# Notebook: Antibody Mutations Against a TetR Family Regulator from Nocardia

The target was a TetR family transcriptional regulator from Nocardia; such proteins typically bind DNA and control gene expression. The binder was an antibody Fv, a heavy-chain and a light-chain variable domain.

Target sequence: MSGWLADGRAELASERILDAVRALFIEKGVSGIGMAEVAEAAGCSRATLYRYFENRQALYVAFAGREARQVVERVWRDPARPAATDPADRLLDGLTALLAEVRKTPHLAVWFAADNAGIVAQLSNSSAVLDALAADFVSGFRPGLPTTAAQRVGQWVIRAMVSLLTLPGNGEDEERTMLRTFVLPFLLDERTVVE
Starting binder sequence: VH: EVQLLESGGRLVQPGGSLTLSCAASGFFFSFYSMSWLRQAPGKGLEWVSGINGDGSSTYYAASVKGRFTISRDNSKNTLYLQMNSLTADDTAVYYCAKGGFLFSDTGNFQYWGQGTLVTVSS VL: DIQMTQSPSTLSASVGDRVNITCRASQSISNYLAWYQQKPGKAPKFLMYKASKLMTGVPSRFSGSGSGTEFTLTISSLQPDDFATYYCQHTLSLLATFGQGTKVEIK

All structures and binding effects in this notebook are computational inferences, not experimental observations. Residues are numbered sequentially along each chain, not by an antibody scheme.

The site combined helices and loops. Its helices offered greasy residues (Val72, Leu133, Phe137, Phe141) among charged ones (Arg69, Glu73, Arg90, Asp136). Its loops added Trp76, Arg77, Asp78 and the stretch Arg142-Pro143-Gly144. The starting binder could not be placed on this surface with confidence, so its own contacts were unknown. Each trial below was compared with the template, the best design up to that point.

**Trial 1.** Three mutations were made together: heavy-chain glutamine in place of Asp54, heavy-chain glycine in place of Phe101, and light-chain isoleucine in place of Lys50. The predicted effect was neutral, and the template was kept. In the new model, Gln54 lay against target Arg69 and Glu73 and hydrogen-bonded to Glu73, Gly101 made only slight contact with Asp136, and Ile50 had no lasting partner. One possible reading is that gains and losses cancelled, but the trio cannot be separated.

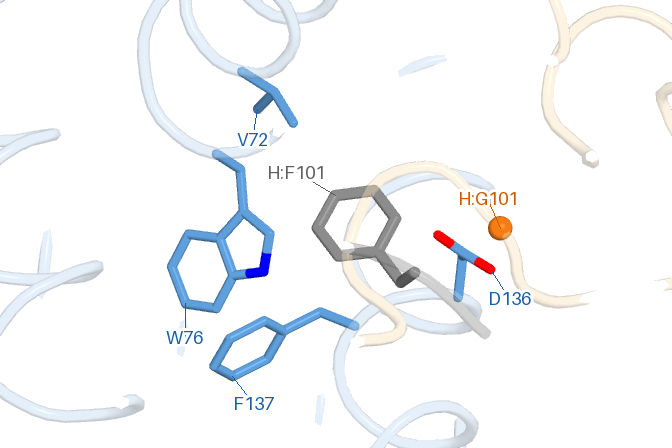
Heavy-chain glycine in place of Phe101, near target Val72, Trp76, Asp136 and Phe137 (old side chain gray, new one orange, target residues blue). The close-ups each come from a single predicted structure, whose polar contacts are dashed; some don't hold up in repeat predictions, and the text doesn't count them.

**Trial 2.** The mutation was heavy-chain asparagine in place of Phe31, in the first heavy-chain loop. It was predicted to bind more weakly, and Phe31 stayed. Neither version had a trustworthy pose, so contacts could not explain the result. The swap did replace a large aromatic ring with a small polar group, which may have cost greasy contact.

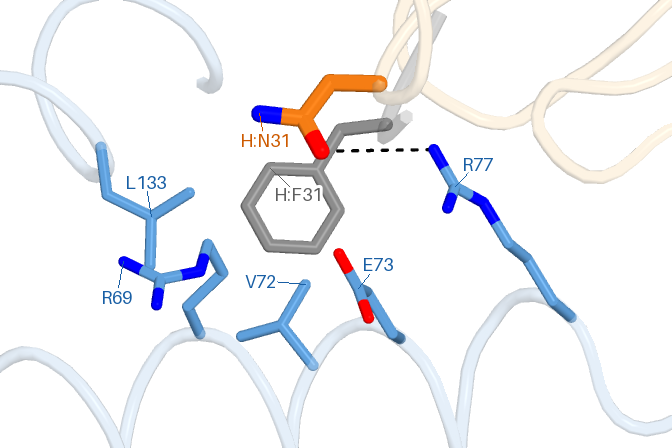
Heavy-chain asparagine in place of Phe31, with target Arg69, Val72, Glu73, Arg77 and Leu133.

**Trial 3.** Three mutations were combined: heavy-chain phenylalanine in place of Ser104, light-chain isoleucine in place of Tyr49, and light-chain tyrosine in place of Lys53. The calculation disfavored the set, and none was carried forward. With no reliable pose before or after, the loss could not be assigned to any one of them.

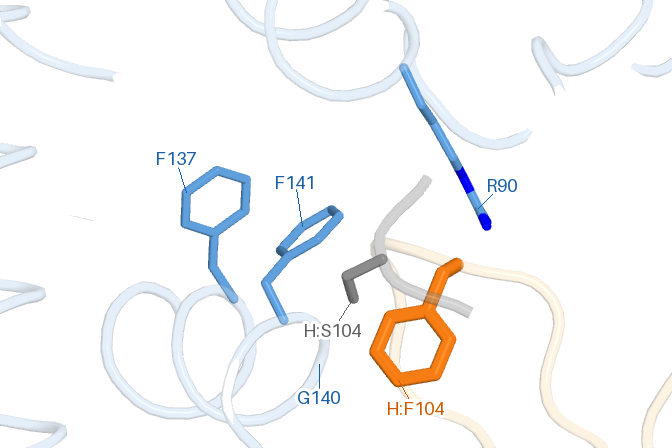
Heavy-chain phenylalanine in place of Ser104, with target Arg90, Phe137, Gly140 and Phe141.

**Trial 4.** The mutation was heavy-chain glutamine in place of Ser30. The predicted effect was positive, and Gln30 joined the template. The longer polar side chain only grazed target Arg69, a contact too light to account for the gain by itself.

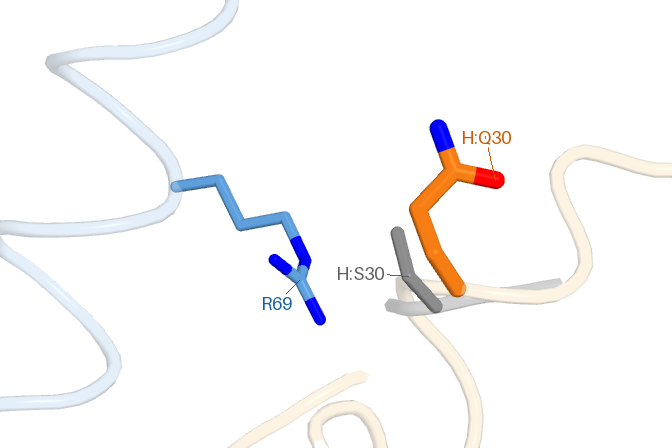
Heavy-chain glutamine in place of Ser30, the old binder laid onto the new pose, with target Arg69.

**Trial 5.** The mutation was heavy-chain arginine in place of Tyr32. It was predicted to bind much more weakly, and Tyr32 was retained. In the template, Tyr32 lay against target Asp136 and hydrogen-bonded to it; the arginine variant had no dependable pose. Arginine's positive charge would ordinarily suit an aspartate, so the contacts do not explain the size of the loss.

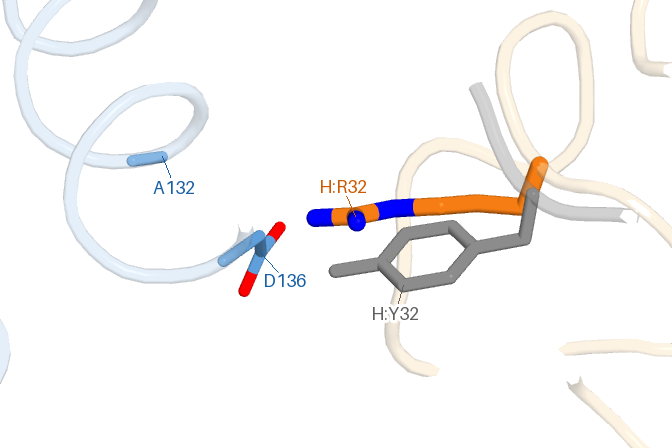
Heavy-chain arginine in place of Tyr32, the variant laid onto the earlier design's pose, with target Ala132 and Asp136.

**Trial 6.** The mutation was heavy-chain valine in place of Phe31. The calculation strongly disfavored it, and the template was unchanged. Phe31 had rested on target Arg69 and Leu133, while the valine variant could not be placed reliably. Valine is greasy but smaller and not aromatic, so it probably could not cover the same surface.

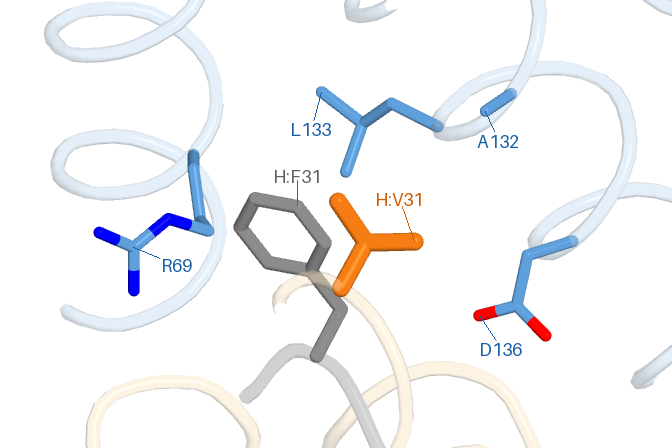
Heavy-chain valine in place of Phe31, with target Arg69, Ala132, Leu133 and Asp136.

**Trial 7.** The mutation was light-chain arginine in place of Tyr49. The predicted effect was strongly negative, and Tyr49 remained. That tyrosine had covered target Arg142, Pro143 and Gly144, with hydrogen bonds to the Gly144 backbone and to Asp189. The variant gave no reliable pose. Arginine lacks the aromatic ring and adds positive charge close to Arg142, which may have counted against it.

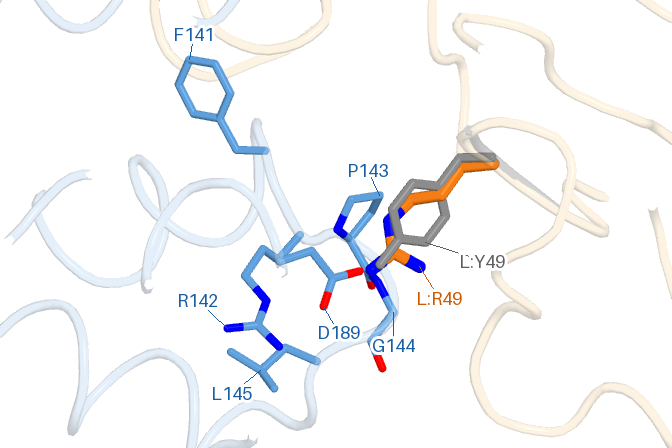
Light-chain arginine in place of Tyr49, the variant laid onto the earlier design's pose, with target Phe141, Arg142, Pro143, Gly144, Leu145 and Asp189.

**Trial 8.** The mutation was heavy-chain tryptophan in place of Phe101. It made no clear difference to predicted binding, so Phe101 stayed. The pose shifted: Phe101 had touched target Leu133, Asp136 and Phe137, whereas Trp101 touched Val72, Phe137 and Phe141. Heavy-chain Phe28 gained contact with Asp136, but heavy-chain Phe103 lost Phe137. The larger ring apparently exchanged contacts rather than simply adding them.

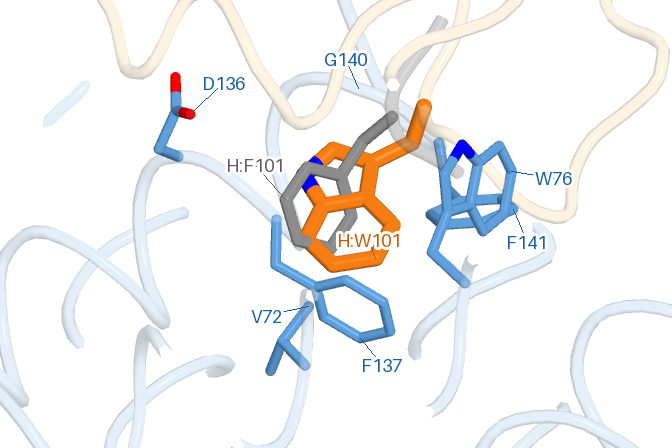
Heavy-chain tryptophan in place of Phe101, the old binder laid onto the new pose, with target Val72, Trp76, Asp136, Phe137, Gly140 and Phe141.

**Trial 9.** The mutation was light-chain asparagine in place of Lys53. Its predicted effect was again neutral, and Lys53 was kept. Lysine had formed a salt bridge with target Asp189; asparagine rested on Glu190 instead. Light-chain Tyr49 moved its hydrogen bond from Asp189 to Glu190, and heavy-chain Asp54 gained a salt bridge with Arg77. The lost and gained charge pairs may have offset each other.

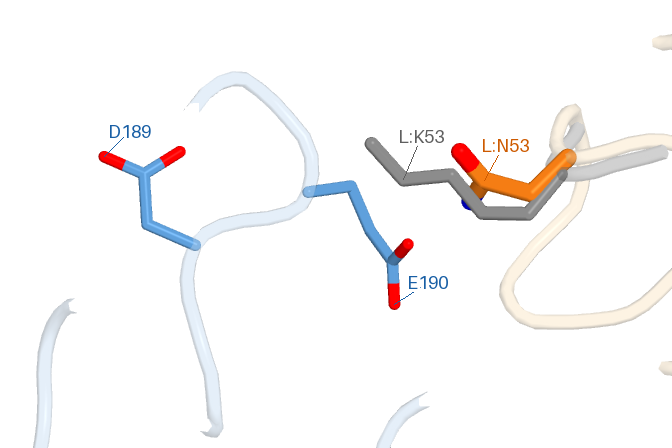
Light-chain asparagine in place of Lys53, with target Asp189 and Glu190.

**Trial 10.** The mutation was heavy-chain glycine in place of Leu102. The calculation disfavored it, and Leu102 stayed. Leucine had sat against target Val72, a greasy pairing; the glycine variant had no secure pose. With no side chain, glycine could not supply that contact, a likely part of the loss.

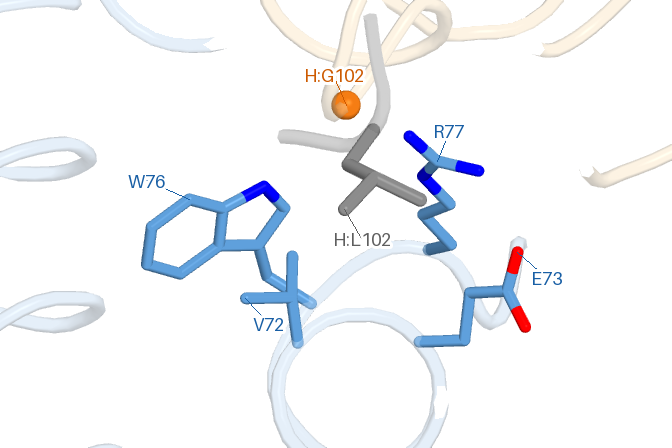
Heavy-chain glycine in place of Leu102, with target Val72, Glu73, Trp76 and Arg77.

**Trial 11.** The mutation was heavy-chain isoleucine in place of Thr106. It was predicted to bind more weakly, and Thr106 was retained. Threonine had hydrogen-bonded to the backbone of target Gly140 and touched Phe141; the variant's pose was uncertain. Isoleucine's side chain cannot hydrogen-bond, which plausibly hurt here.

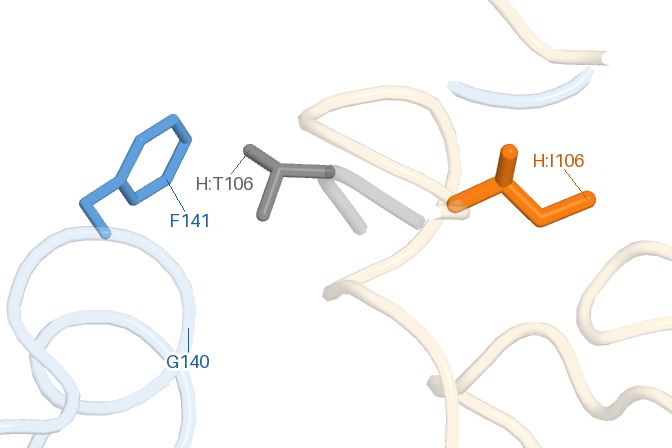
Heavy-chain isoleucine in place of Thr106, with target Gly140 and Phe141.

**Trial 12.** Three heavy-chain mutations were made together: arginine in place of Tyr32, proline in place of Ser56, and tryptophan in place of Phe101. The predicted effect was positive, and all three entered the template. Arg32 now formed a salt bridge with target Asp136 and hydrogen-bonded to its backbone. Trp101 reached Val72, Leu133, Asp136, Phe137 and Phe141, and also hydrogen-bonded to Asp136. Pro56, like Ser56, had no steady contact. Arg32 alone had scored far lower and Trp101 alone about level, so the benefit may depend on the combination and the shifted pose; Pro56 was never tested separately.

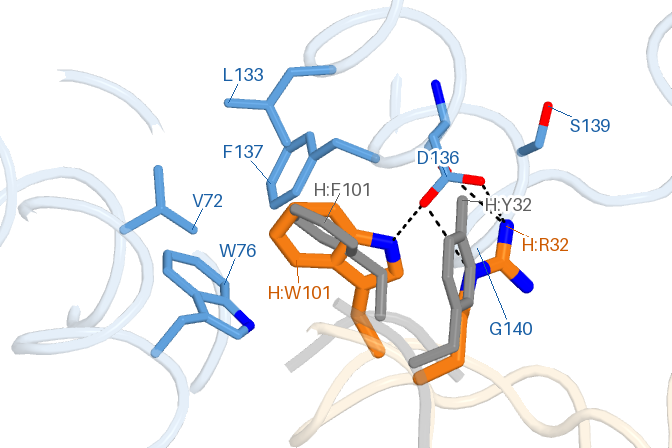
Heavy-chain tryptophan in place of Phe101 and arginine in place of Tyr32, the old binder laid onto the new pose, with target Val72, Trp76, Leu133, Asp136, Phe137, Ser139 and Gly140.

**Trial 13.** Light-chain asparagine in place of Lys53 was tried again, now on the new template. This time it was predicted to bind more tightly, and Asn53 was carried forward. The side chain again moved from target Asp189 to Glu190, where Tyr49 joined it. Heavy-chain Leu102 gained Arg90 and Phe141, while Ser104 lost its hydrogen bond to the Gly140 backbone. In this pose lysine had touched Asp189 without a salt bridge, so less may have been given up than before.

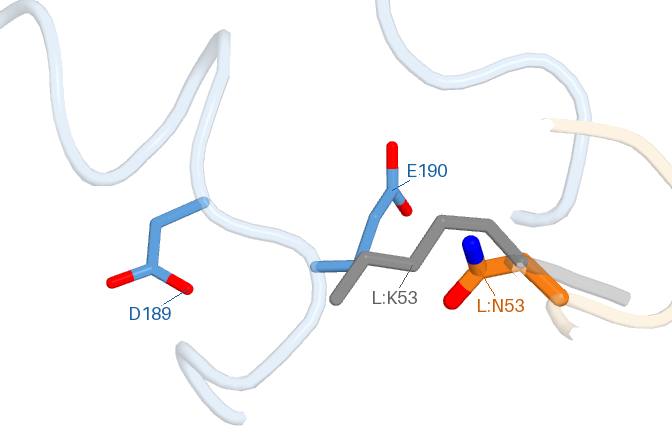
Light-chain asparagine in place of Lys53, with target Asp189 and Glu190.

**Trial 14.** The mutation was heavy-chain glutamine in place of Leu102. The calculation strongly disfavored it, and Leu102 stayed. Leucine had been touching target Trp76, Arg90 and Phe141, but the glutamine variant had no dependable pose. A polar side chain is probably a poor substitute beside those aromatic rings.

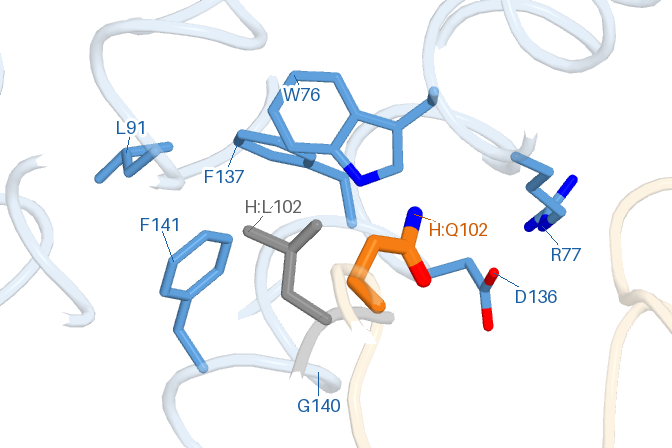
Heavy-chain glutamine in place of Leu102, with target Trp76, Arg77, Leu91, Asp136, Phe137, Gly140 and Phe141.

**Trial 15.** The mutation was light-chain aspartate in place of Asn53. It was predicted to bind far more weakly, and Asn53 remained. Asparagine had rested on target Glu190; aspartate is similar in size but negatively charged, so repulsion from Glu190 is a likely cause. The variant had no reliable pose to confirm this.

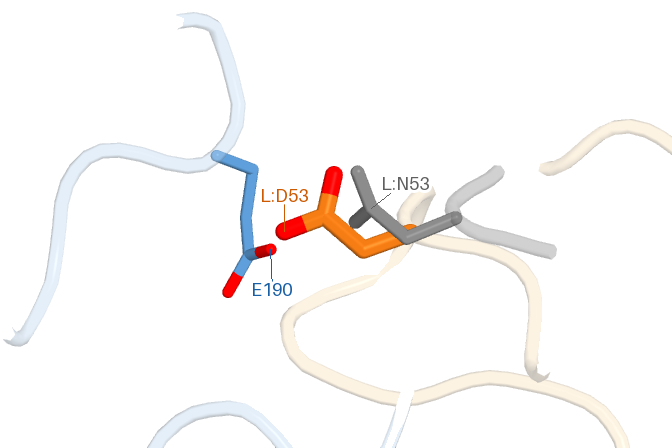
Light-chain aspartate in place of Asn53, with target Glu190.

**Trial 16.** The mutation was heavy-chain lysine in place of Ser33. The predicted effect was positive, and Lys33 joined the template. Neither side chain had a steady target partner. Elsewhere, heavy-chain Asn52 gained a hydrogen bond to target Asp78 and Asp54 gained one to the Asp78 backbone, while Leu102 lost Arg90 and Phe141. Any help from Lys33 would therefore be indirect, and the contacts do not show how it arose.

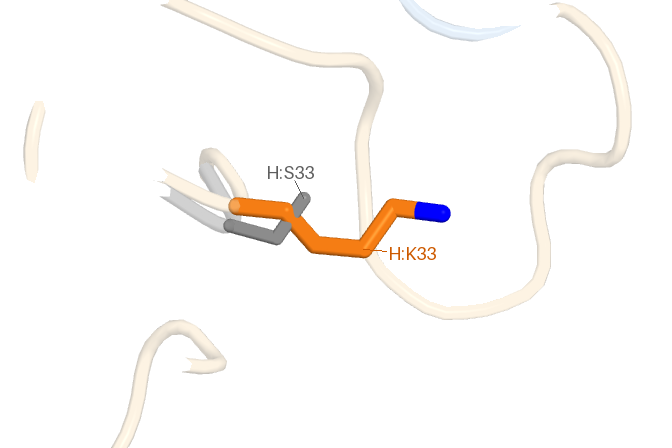
Heavy-chain lysine in place of Ser33, with no target residue close enough to be drawn.

**Trial 17.** The mutation was heavy-chain serine in place of Trp101. The calculation disfavored it, and Trp101 was kept. Tryptophan had spanned target Val72, Trp76, Leu133, Asp136, Phe137 and Phe141, with hydrogen bonds to Asp136. Serine touched only Gly140 and Phe141, plus a backbone-to-backbone hydrogen bond with Gly140. The Asn52 and Asp54 contacts with Asp78 also vanished. Serine is probably too small to fill the space.

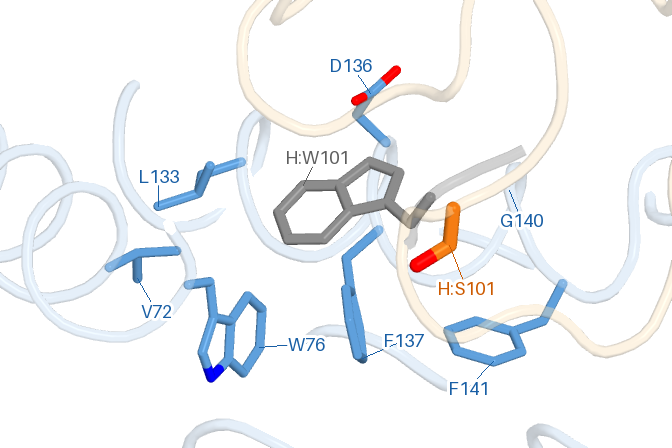
Heavy-chain serine in place of Trp101, with target Val72, Trp76, Leu133, Asp136, Phe137, Gly140 and Phe141.

The best design overall was the one from trial 16, predicted to bind far more tightly than the start. It carried heavy-chain Gln30, Arg32, Lys33, Pro56 and Trp101, and light-chain Asn53.

Final binder sequence: VH: EVQLLESGGRLVQPGGSLTLSCAASGFFFQFRKMSWLRQAPGKGLEWVSGINGDGPSTYYAASVKGRFTISRDNSKNTLYLQMNSLTADDTAVYYCAKGGWLFSDTGNFQYWGQGTLVTVSS VL: DIQMTQSPSTLSASVGDRVNITCRASQSISNYLAWYQQKPGKAPKFLMYKASNLMTGVPSRFSGSGSGTEFTLTISSLQPDDFATYYCQHTLSLLATFGQGTKVEIK

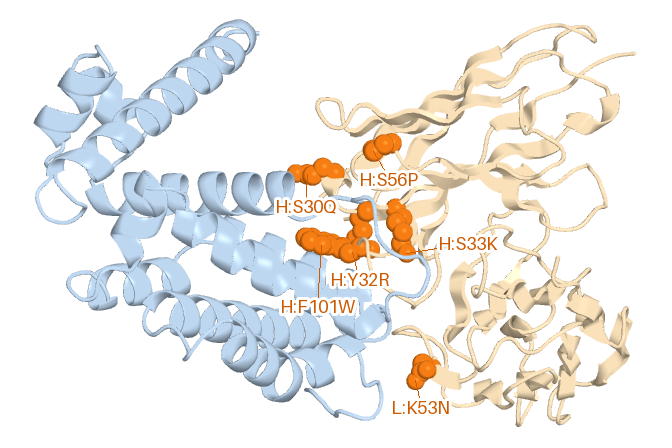
The whole final complex, target pale blue and binder pale orange, with side chains that differ from the start as orange spheres.

**What this target wants from a binder.** The predictions favored a greasy, largely aromatic heavy-chain core. Position 31 called for phenylalanine against Arg69, Val72 and Leu133; asparagine and valine both lost. Position 102 favored leucine over glycine or glutamine. At position 101, tryptophan suited the final template far more than serine's small side chain could, though it was neutral when first tried alone. Around that core, polar groups met Asp136 and Asp78: Arg32 paired with Asp136, but its value was seen only alongside Trp101 and Pro56. Thr106 was preferred to isoleucine.

On the light chain, Tyr49 covered the Pro143-Gly144 loop and hydrogen-bonded to Glu190; arginine there was strongly disfavored. Position 53 favored neutral asparagine in the later template, and added negative charge beside Glu190 is best avoided. Gln30 and Lys33 were also favored, but their contacts give little reason, so they are weaker guides for other designs.